# Designing a minibinder for a DUF427 domain-containing protein

A tyrosine, with its broad ring and polar tip, sits in a loop of the target, a DUF427 domain-containing protein. The site around it offers a strand for backbone pairing, hydrophobic side chains and a cluster of positive charges.

Target sequence: MTGTKPGGSAPMPTTVTATYAGTVLARAERTVFLEGNHYFPRETVDEDALEKSWLRTLCYWKGIARYYHVQAGGHRITNAAWAYPLPSPLAGRIRNMVAFDTGTGILVQEQPGRPGSP

The starting minibinder, 69 residues long: QQQQMQQQFQQQMEEVAEKFIAAMKKKAEAGGDIKDVTVEFEMPVDNEEYLRMMTEMLRLQYEDFLKNQ

Computed backbone of the complex, before any changes:
């Protein structure tokens, strides 16, 4: 493709964002993509947007997920995020990462980053 | 009090195990893949050791289910 930018051997960074109604919940240059969900490193997530929930789900090979309610732009979205604090060995790469339920209206999008952005 | 919390946790483990077994049976009867089974429950206590014990118990129930199919 003649449209491919010459920039050396390194690919341009890709930014993944999670938003609800324009409010940014997370923004990361790298996520783990697993079973159709982007898992965001915990440090890239707006912790003020996460409210602890008592809800858990169990998956044999991922372990036990803990859920969070998501606070975004004056809205509270029940059980719309989850993480695996103690994942089973097959899912170790998502430890301490947060995923969002896109069925609730949370958008998770990949966008090419701009060269030279921090 | 410690003994009382342990008894409450044991009861929860048994209830979750029963739900998990039932969900695996239902999935298998429908011809589905039981590794995709999920079970919802509430845990109003943030206790890493209890979470670890629950995770191990469920892994053992899954393995036992596979042996008895």
């Amino acid at each position: 493709m003649t449209g491919t930018k010459p920039g050396g051997s390194a690919p341009m960074p890709t930014t993944v964002t999670a938003t609800y109604a324009g409010t940014v919940l997370a923004r990361a240059e790298r996520t783990v993509f697993l079973e159709g969900n982007h898992y965001f490193p915990r440090e890239t997530v707006d912790e003020d947007a996460l409210e602890k929930s008592w809800l858990r789900t169990l998956c044999y090979w991922k372990g036990i997920a803990r859920y969070y309610h998501v606070q975004a732009g004056g809205h509270r979205i029940t059980n719309a995020a989850w993480a695996y604090p103690l994942p089973s060995p097959l899912a170790g790469r998502i430890r301490n990462m947060v995923a969002f339920d896109t069925g609730t209206g949370i958008l998770v999008q990949e966008q090419p980053g701009r060269p030279g952005s921090p | 009090q410690q003994q009382q919390m342990q008894q409450q946790f044991q009861q929860q483990m048994e209830e979750v195990a029963e739900k998990f077994i039932a969900a695996m049976k239902k999935k298998a009867e429908a011809g589905g893949d039981i590794k995709d089974v999920t079970v919802e429950f509430e845990m109003p206590v943030d206790n890493e050791e209890y979470l670890r014990m629950m995770t191990e118990m469920l892994r053992l129930q899954y393995e036992d289910f596979l042996k008895n199919q």

All structures and binding outcomes here come from computer modelling, and none is measured. Each step makes one or more replacements in the incumbent, the best binder so far.

## Step 1

Problem: Indicate whether P44E raises, lowers or preserves predicted binding.

Solution: It preserves it. Proline and glutamate at this binder loop position both rest against target W54, so the contact does not appear to need the proline ring. The starting design remains the incumbent.

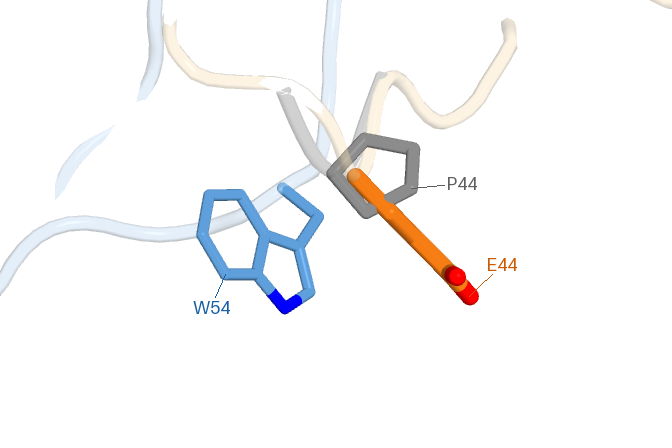
P44E beside target W54, with the old side chain gray, the new one orange and target residues blue. These views use one predicted model apiece and draw its polar contacts as dashes; the description keeps to bonds found in a majority of the models.

## Step 2

Problem: Frankly, is D46L bad news for predicted binding?

Solution: Yes, it suffers. The binder's loop aspartate forms salt bridges with target K52, R56 and R66, which uncharged leucine cannot do. That is a plausible cause, although the variant's placement is too uncertain to inspect. D46 stays.

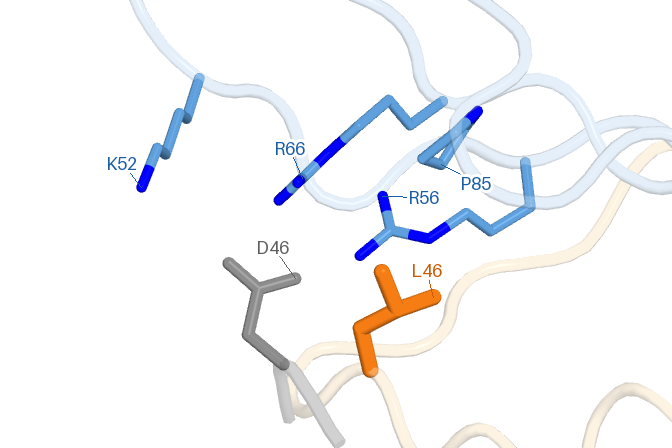
D46L with target K52, R56, R66 and P85.

## Step 3

Problem: Does L58V give the binder better predicted affinity than the incumbent has?

Solution: Yes, better affinity is predicted. In the binder's second helix, leucine touches the target's own L58. Valine keeps that contact and adds target Y60, while binder F41 also reaches target L58. The shorter side chain may let the surfaces fit more closely. L58V is carried forward.

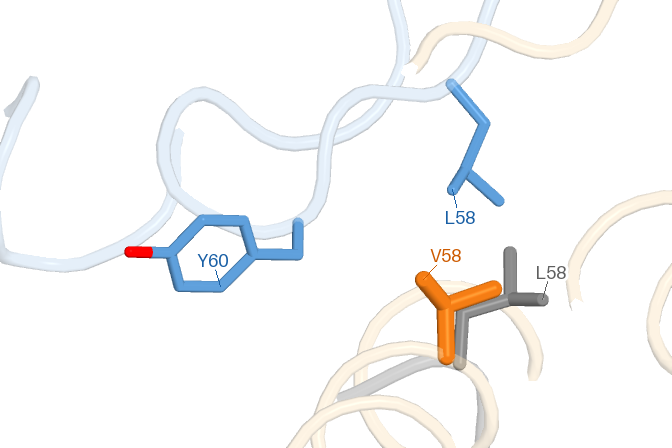
Binder L58V with target L58 and Y60.

## Step 4

Problem: What happens to binding when the new incumbent carries D46L?

Solution: Binding is expected to deteriorate. Leucine lies against target R66, but the salt bridges to target K52, R56 and R66 vanish, and contacts elsewhere shift. Hydrophobic contact seems a poor substitute for charge pairing here. The replacement is dropped.

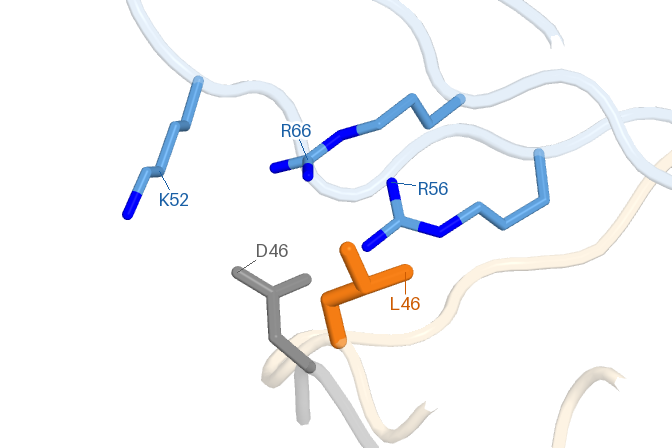
D46L with target K52, R56 and R66.

## Step 5

Problem: What is your verdict on K35D with M54F: a help, a hindrance or neither?

Solution: A hindrance to predicted binding. Binder loop residue 35 still touches target Y60 and gains a hydrogen bond to it, while residue 54, in the second helix, still meets target I64. However, binder F41 loses target L58, and binder V58 loses target Y60. The rigid phenyl ring may disturb packing, but this step cannot separate the replacements. Neither is kept.

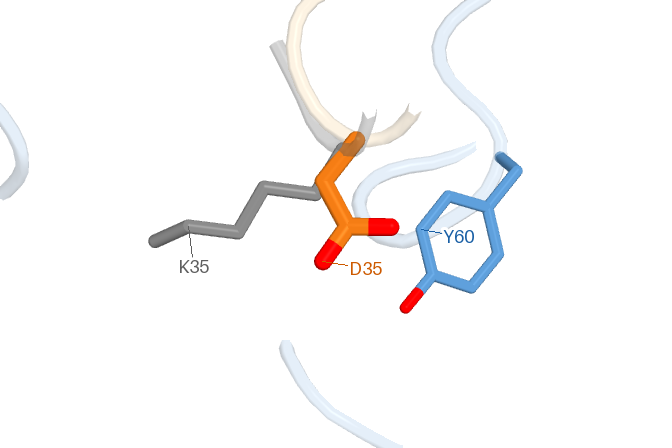
K35D beside target Y60.

## Step 6

Problem: Indicate whether E48P raises, lowers or preserves modelled binding.

Solution: It preserves it. Glutamate, early in the binder's second helix, leans on target L86, whereas proline only grazes it. This suggests the contact contributes little. The incumbent stands.

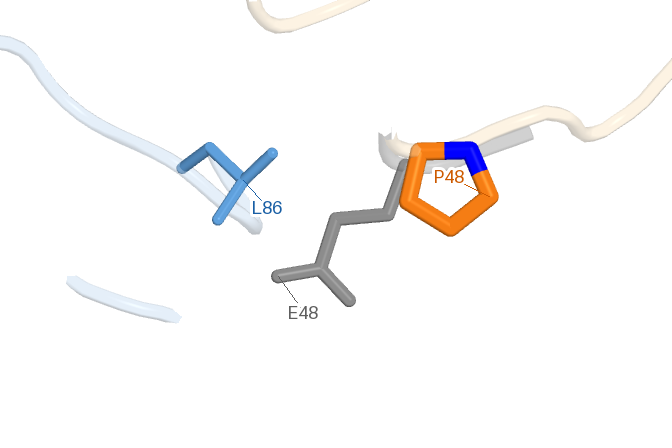
E48P beside target L86.

## Step 7

Problem: Is E14K with K35D bad news for binding?

Solution: No, the prediction is neutral. Position 14, in the binder's first helix, has no lasting target contact with either charge. Binder D35 stays against target Y60 and adds a backbone hydrogen bond to target W61, and binder D36 no longer sits near the like-charged target E35. These seemingly useful changes bring no clear gain, and the pair is set aside.

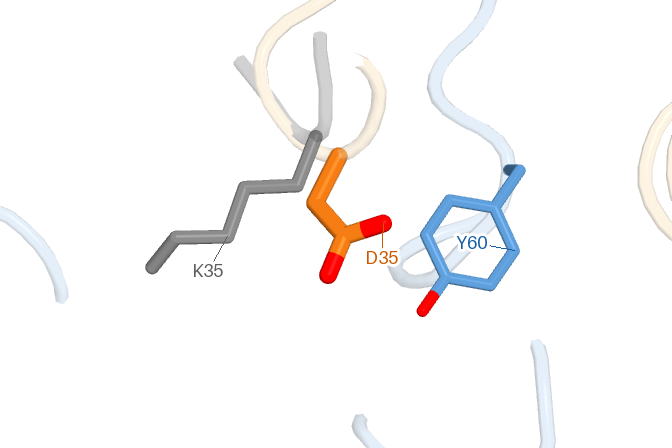
K35D with target Y60.

## Step 8

Problem: Does D46A with R59V give better affinity than the incumbent has?

Solution: No, predicted affinity is far poorer. Alanine cannot make the aspartate's salt bridges to target K52, R56 and R66, while binder R59, in the second helix, has no regular target partner to lose. Lost charge pairing would fit both D46L results, but R59V may contribute, and the variant cannot be placed reliably. Both are discarded.

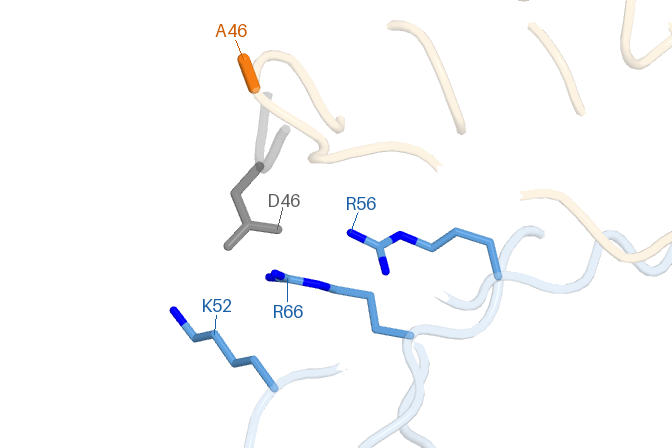
D46A with target K52, R56 and R66.

## Step 9

Problem: What happens to binding when the binder carries M43G and R52I?

Solution: Computed binding deteriorates sharply. In the binder's loop, glycine keeps the backbone pairing with target W54 but loses methionine's packing and backbone hydrogen bond with target R56. Nearby, binder P44 leaves target W54, and binder D46 loses its bridge to target R66. In the second helix, I52 meets target L86 more fully than arginine does. A loosened loop could explain the decline, though neither replacement is tested alone. Neither is kept.

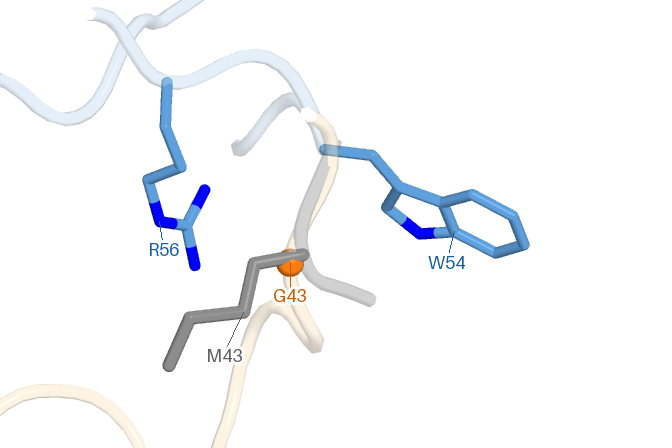
M43G with target W54 and R56.

## Step 10

Problem: Would you call K35Q with E48A a help, a hindrance or neither for predicted binding?

Solution: Neither, really. Glutamine touches target Y60 as lysine does, and the short alanine hardly reaches target L86, the glutamate's partner. Gains and losses elsewhere may cancel: target L58, for example, trades binder F20 for binder M54. The incumbent is unchanged.

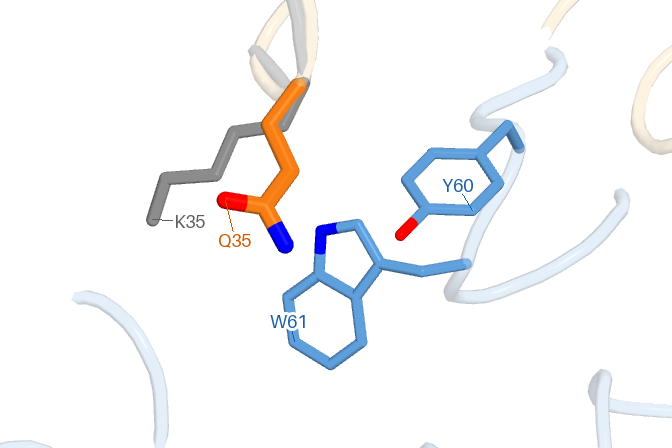
K35Q with target Y60 and W61.

## Step 11

Problem: Indicate whether E40Y with E42I raises, lowers or preserves predicted binding.

Solution: The pair lowers it. Both sit on the binder's strand. Tyrosine retains the glutamate's contacts with target L55 and T57, while isoleucine retains target W54 and adds target L55. The contacts do not explain the decline. Both glutamates stay.

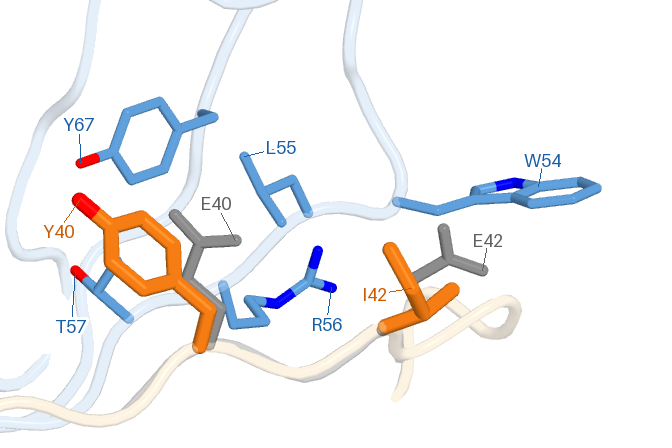
E40Y and E42I with target W54, L55, R56, T57 and Y67.

## Step 12

Problem: Plainly put, is F20M bad news for binding?

Solution: Yes, modelled binding suffers. Phenylalanine in the binder's first helix presses on target L58, whereas methionine meets target C59 and Y60 instead. A flexible chain may cover this hydrophobic spot less well than a ring. F20 stays.

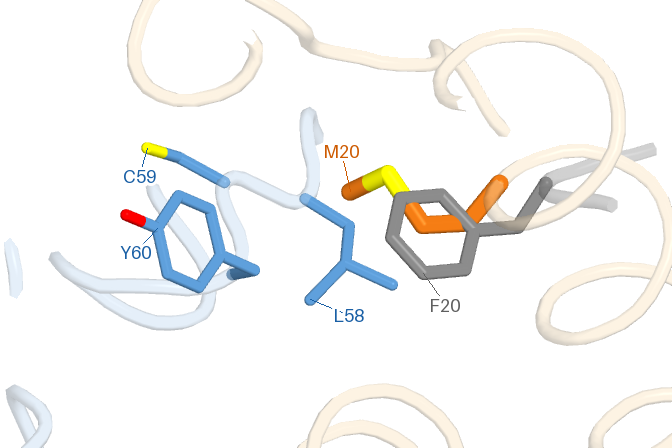
F20M with target L58, C59 and Y60.

## Step 13

Problem: Does K35D with E63Y give better affinity than the incumbent has?

Solution: No, predicted affinity is about equal. Binder residue 35 remains against target Y60. In the second helix, binder residue 63 goes from no stable contact to merely brushing that ring, probably too little to matter. The pair is not adopted.

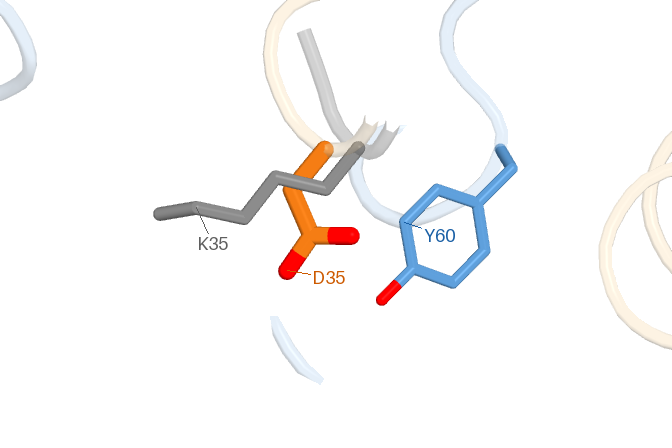
K35D next to target Y60.

## Step 14

Problem: What happens to binding when the binder carries K35D alone?

Solution: Binding is expected to stay level. Aspartate keeps lysine's contact with target Y60 and adds a backbone hydrogen bond to target W61, without evident benefit. This points to M54F, alone or in combination, as the likely liability in step 5. K35 stays.

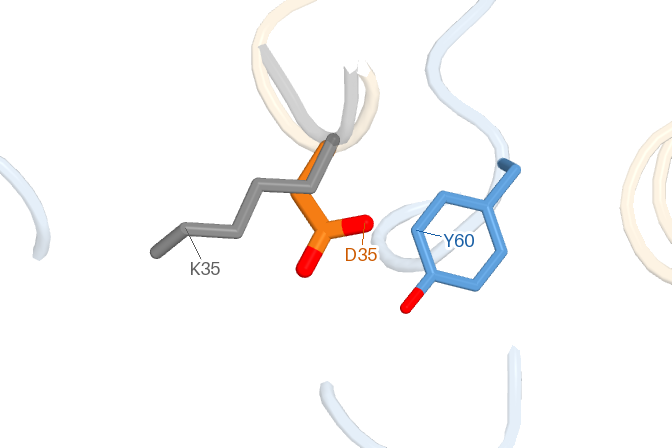
K35D shown with target Y60.

## Step 15

Problem: Could you give a verdict on E48D with L66K: a help, a hindrance or neither?

Solution: A help to predicted binding. Both lie in the binder's second helix. Aspartate only skims target L86, where glutamate makes fuller contact, and position 66 has no persistent target partner before or after. Binder K35 and V58 also lose touch with target Y60. These contacts do not account for the gain, and neither replacement can take sole credit. Both are carried forward.

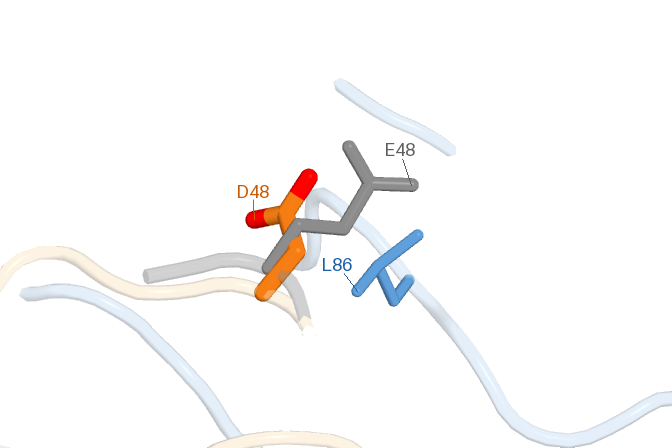
E48D beside target L86.

## Step 16

Problem: Indicate whether E40D raises, lowers or preserves computed binding.

Solution: It lowers it. The binder's strand glutamate rests on target T57, while aspartate makes only glancing contact with target L55, R56 and T57. The charge is unchanged, so shorter reach or aspartate's poorer fit to strands may be responsible. E40 stays.

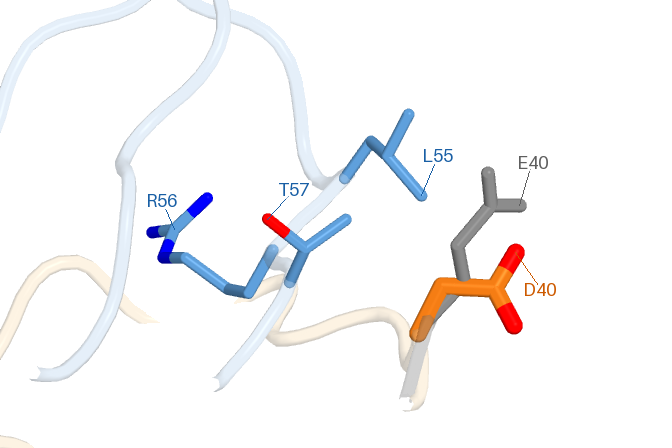
E40D with target L55, R56 and T57.

## Step 17

Problem: Honestly, is Y62R bad news for binding?

Solution: No, good news: predicted binding rises greatly. Tyrosine in the binder's second helix lies against target Y60. Arginine keeps that contact and adds hydrogen bonds to the target's Y60 backbone and to target S88. Binder F20, M24 and I34 also gather around target Y60, though binder F41 loses target L58. Arginine's long reach and hydrogen-bond donors plausibly let it hold both target loops. Y62R is carried forward.

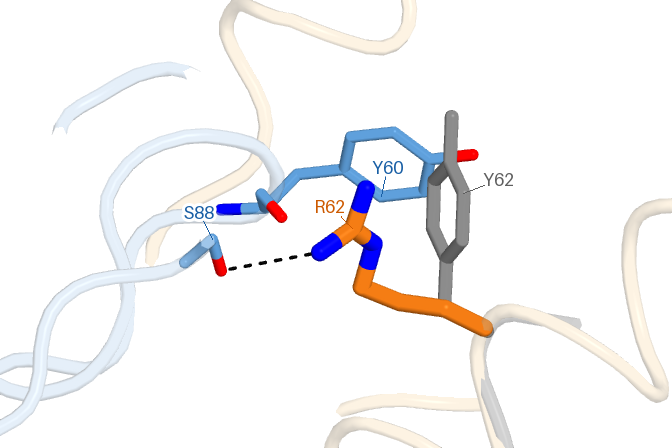
Y62R with target Y60 and S88, the old binder superimposed on the new pose.

## The final design

The overall best carries E48D, L58V, Y62R and L66K. Its interface is modelled with confidence, and its predicted binding is far better than the starting design's.

Final sequence: QQQQMQQQFQQQMEEVAEKFIAAMKKKAEAGGDIKDVTVEFEMPVDNDEYLRMMTEMVRLQREDFKKNQ

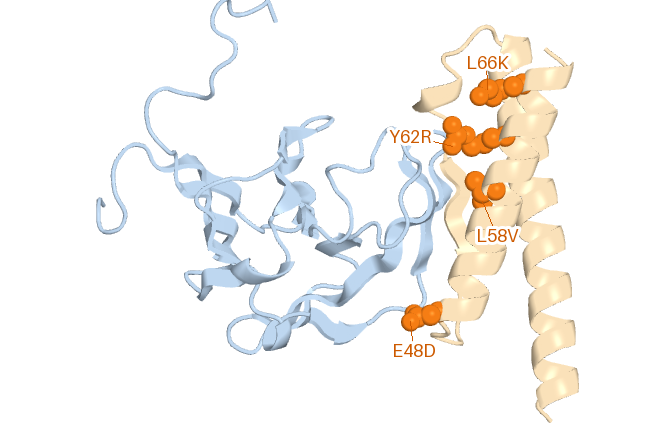
The whole final complex, with the target pale blue, the binder pale orange and side chains that differ from the start as orange spheres.

## What this target wants

The predictions favor backbone pairing of binder V37, V39, F41 and M43 with target Y60, L58, R56 and W54, respectively. At one end of this stretch, they favor aspartate at binder position 46, facing target K52 and R66. At the other, they favor arginine at binder position 62, bonding to the target's Y60 backbone and S88.

Around target L58, the preferred binder side chains are an aromatic F20 and a compact V58, while binder F41, L51 and M54 cover target I64. Binder positions 35, 44 and 48 tolerate some variety, and E48D with L66K is favored as a pair for unclear reasons.

The predictions argue against removing the binder's charge at 46, shortening E40 or exchanging F20 for methionine. They also caution against M43G, M54F and hydrophobic side chains at binder positions 40 and 42, though that evidence comes only from paired replacements.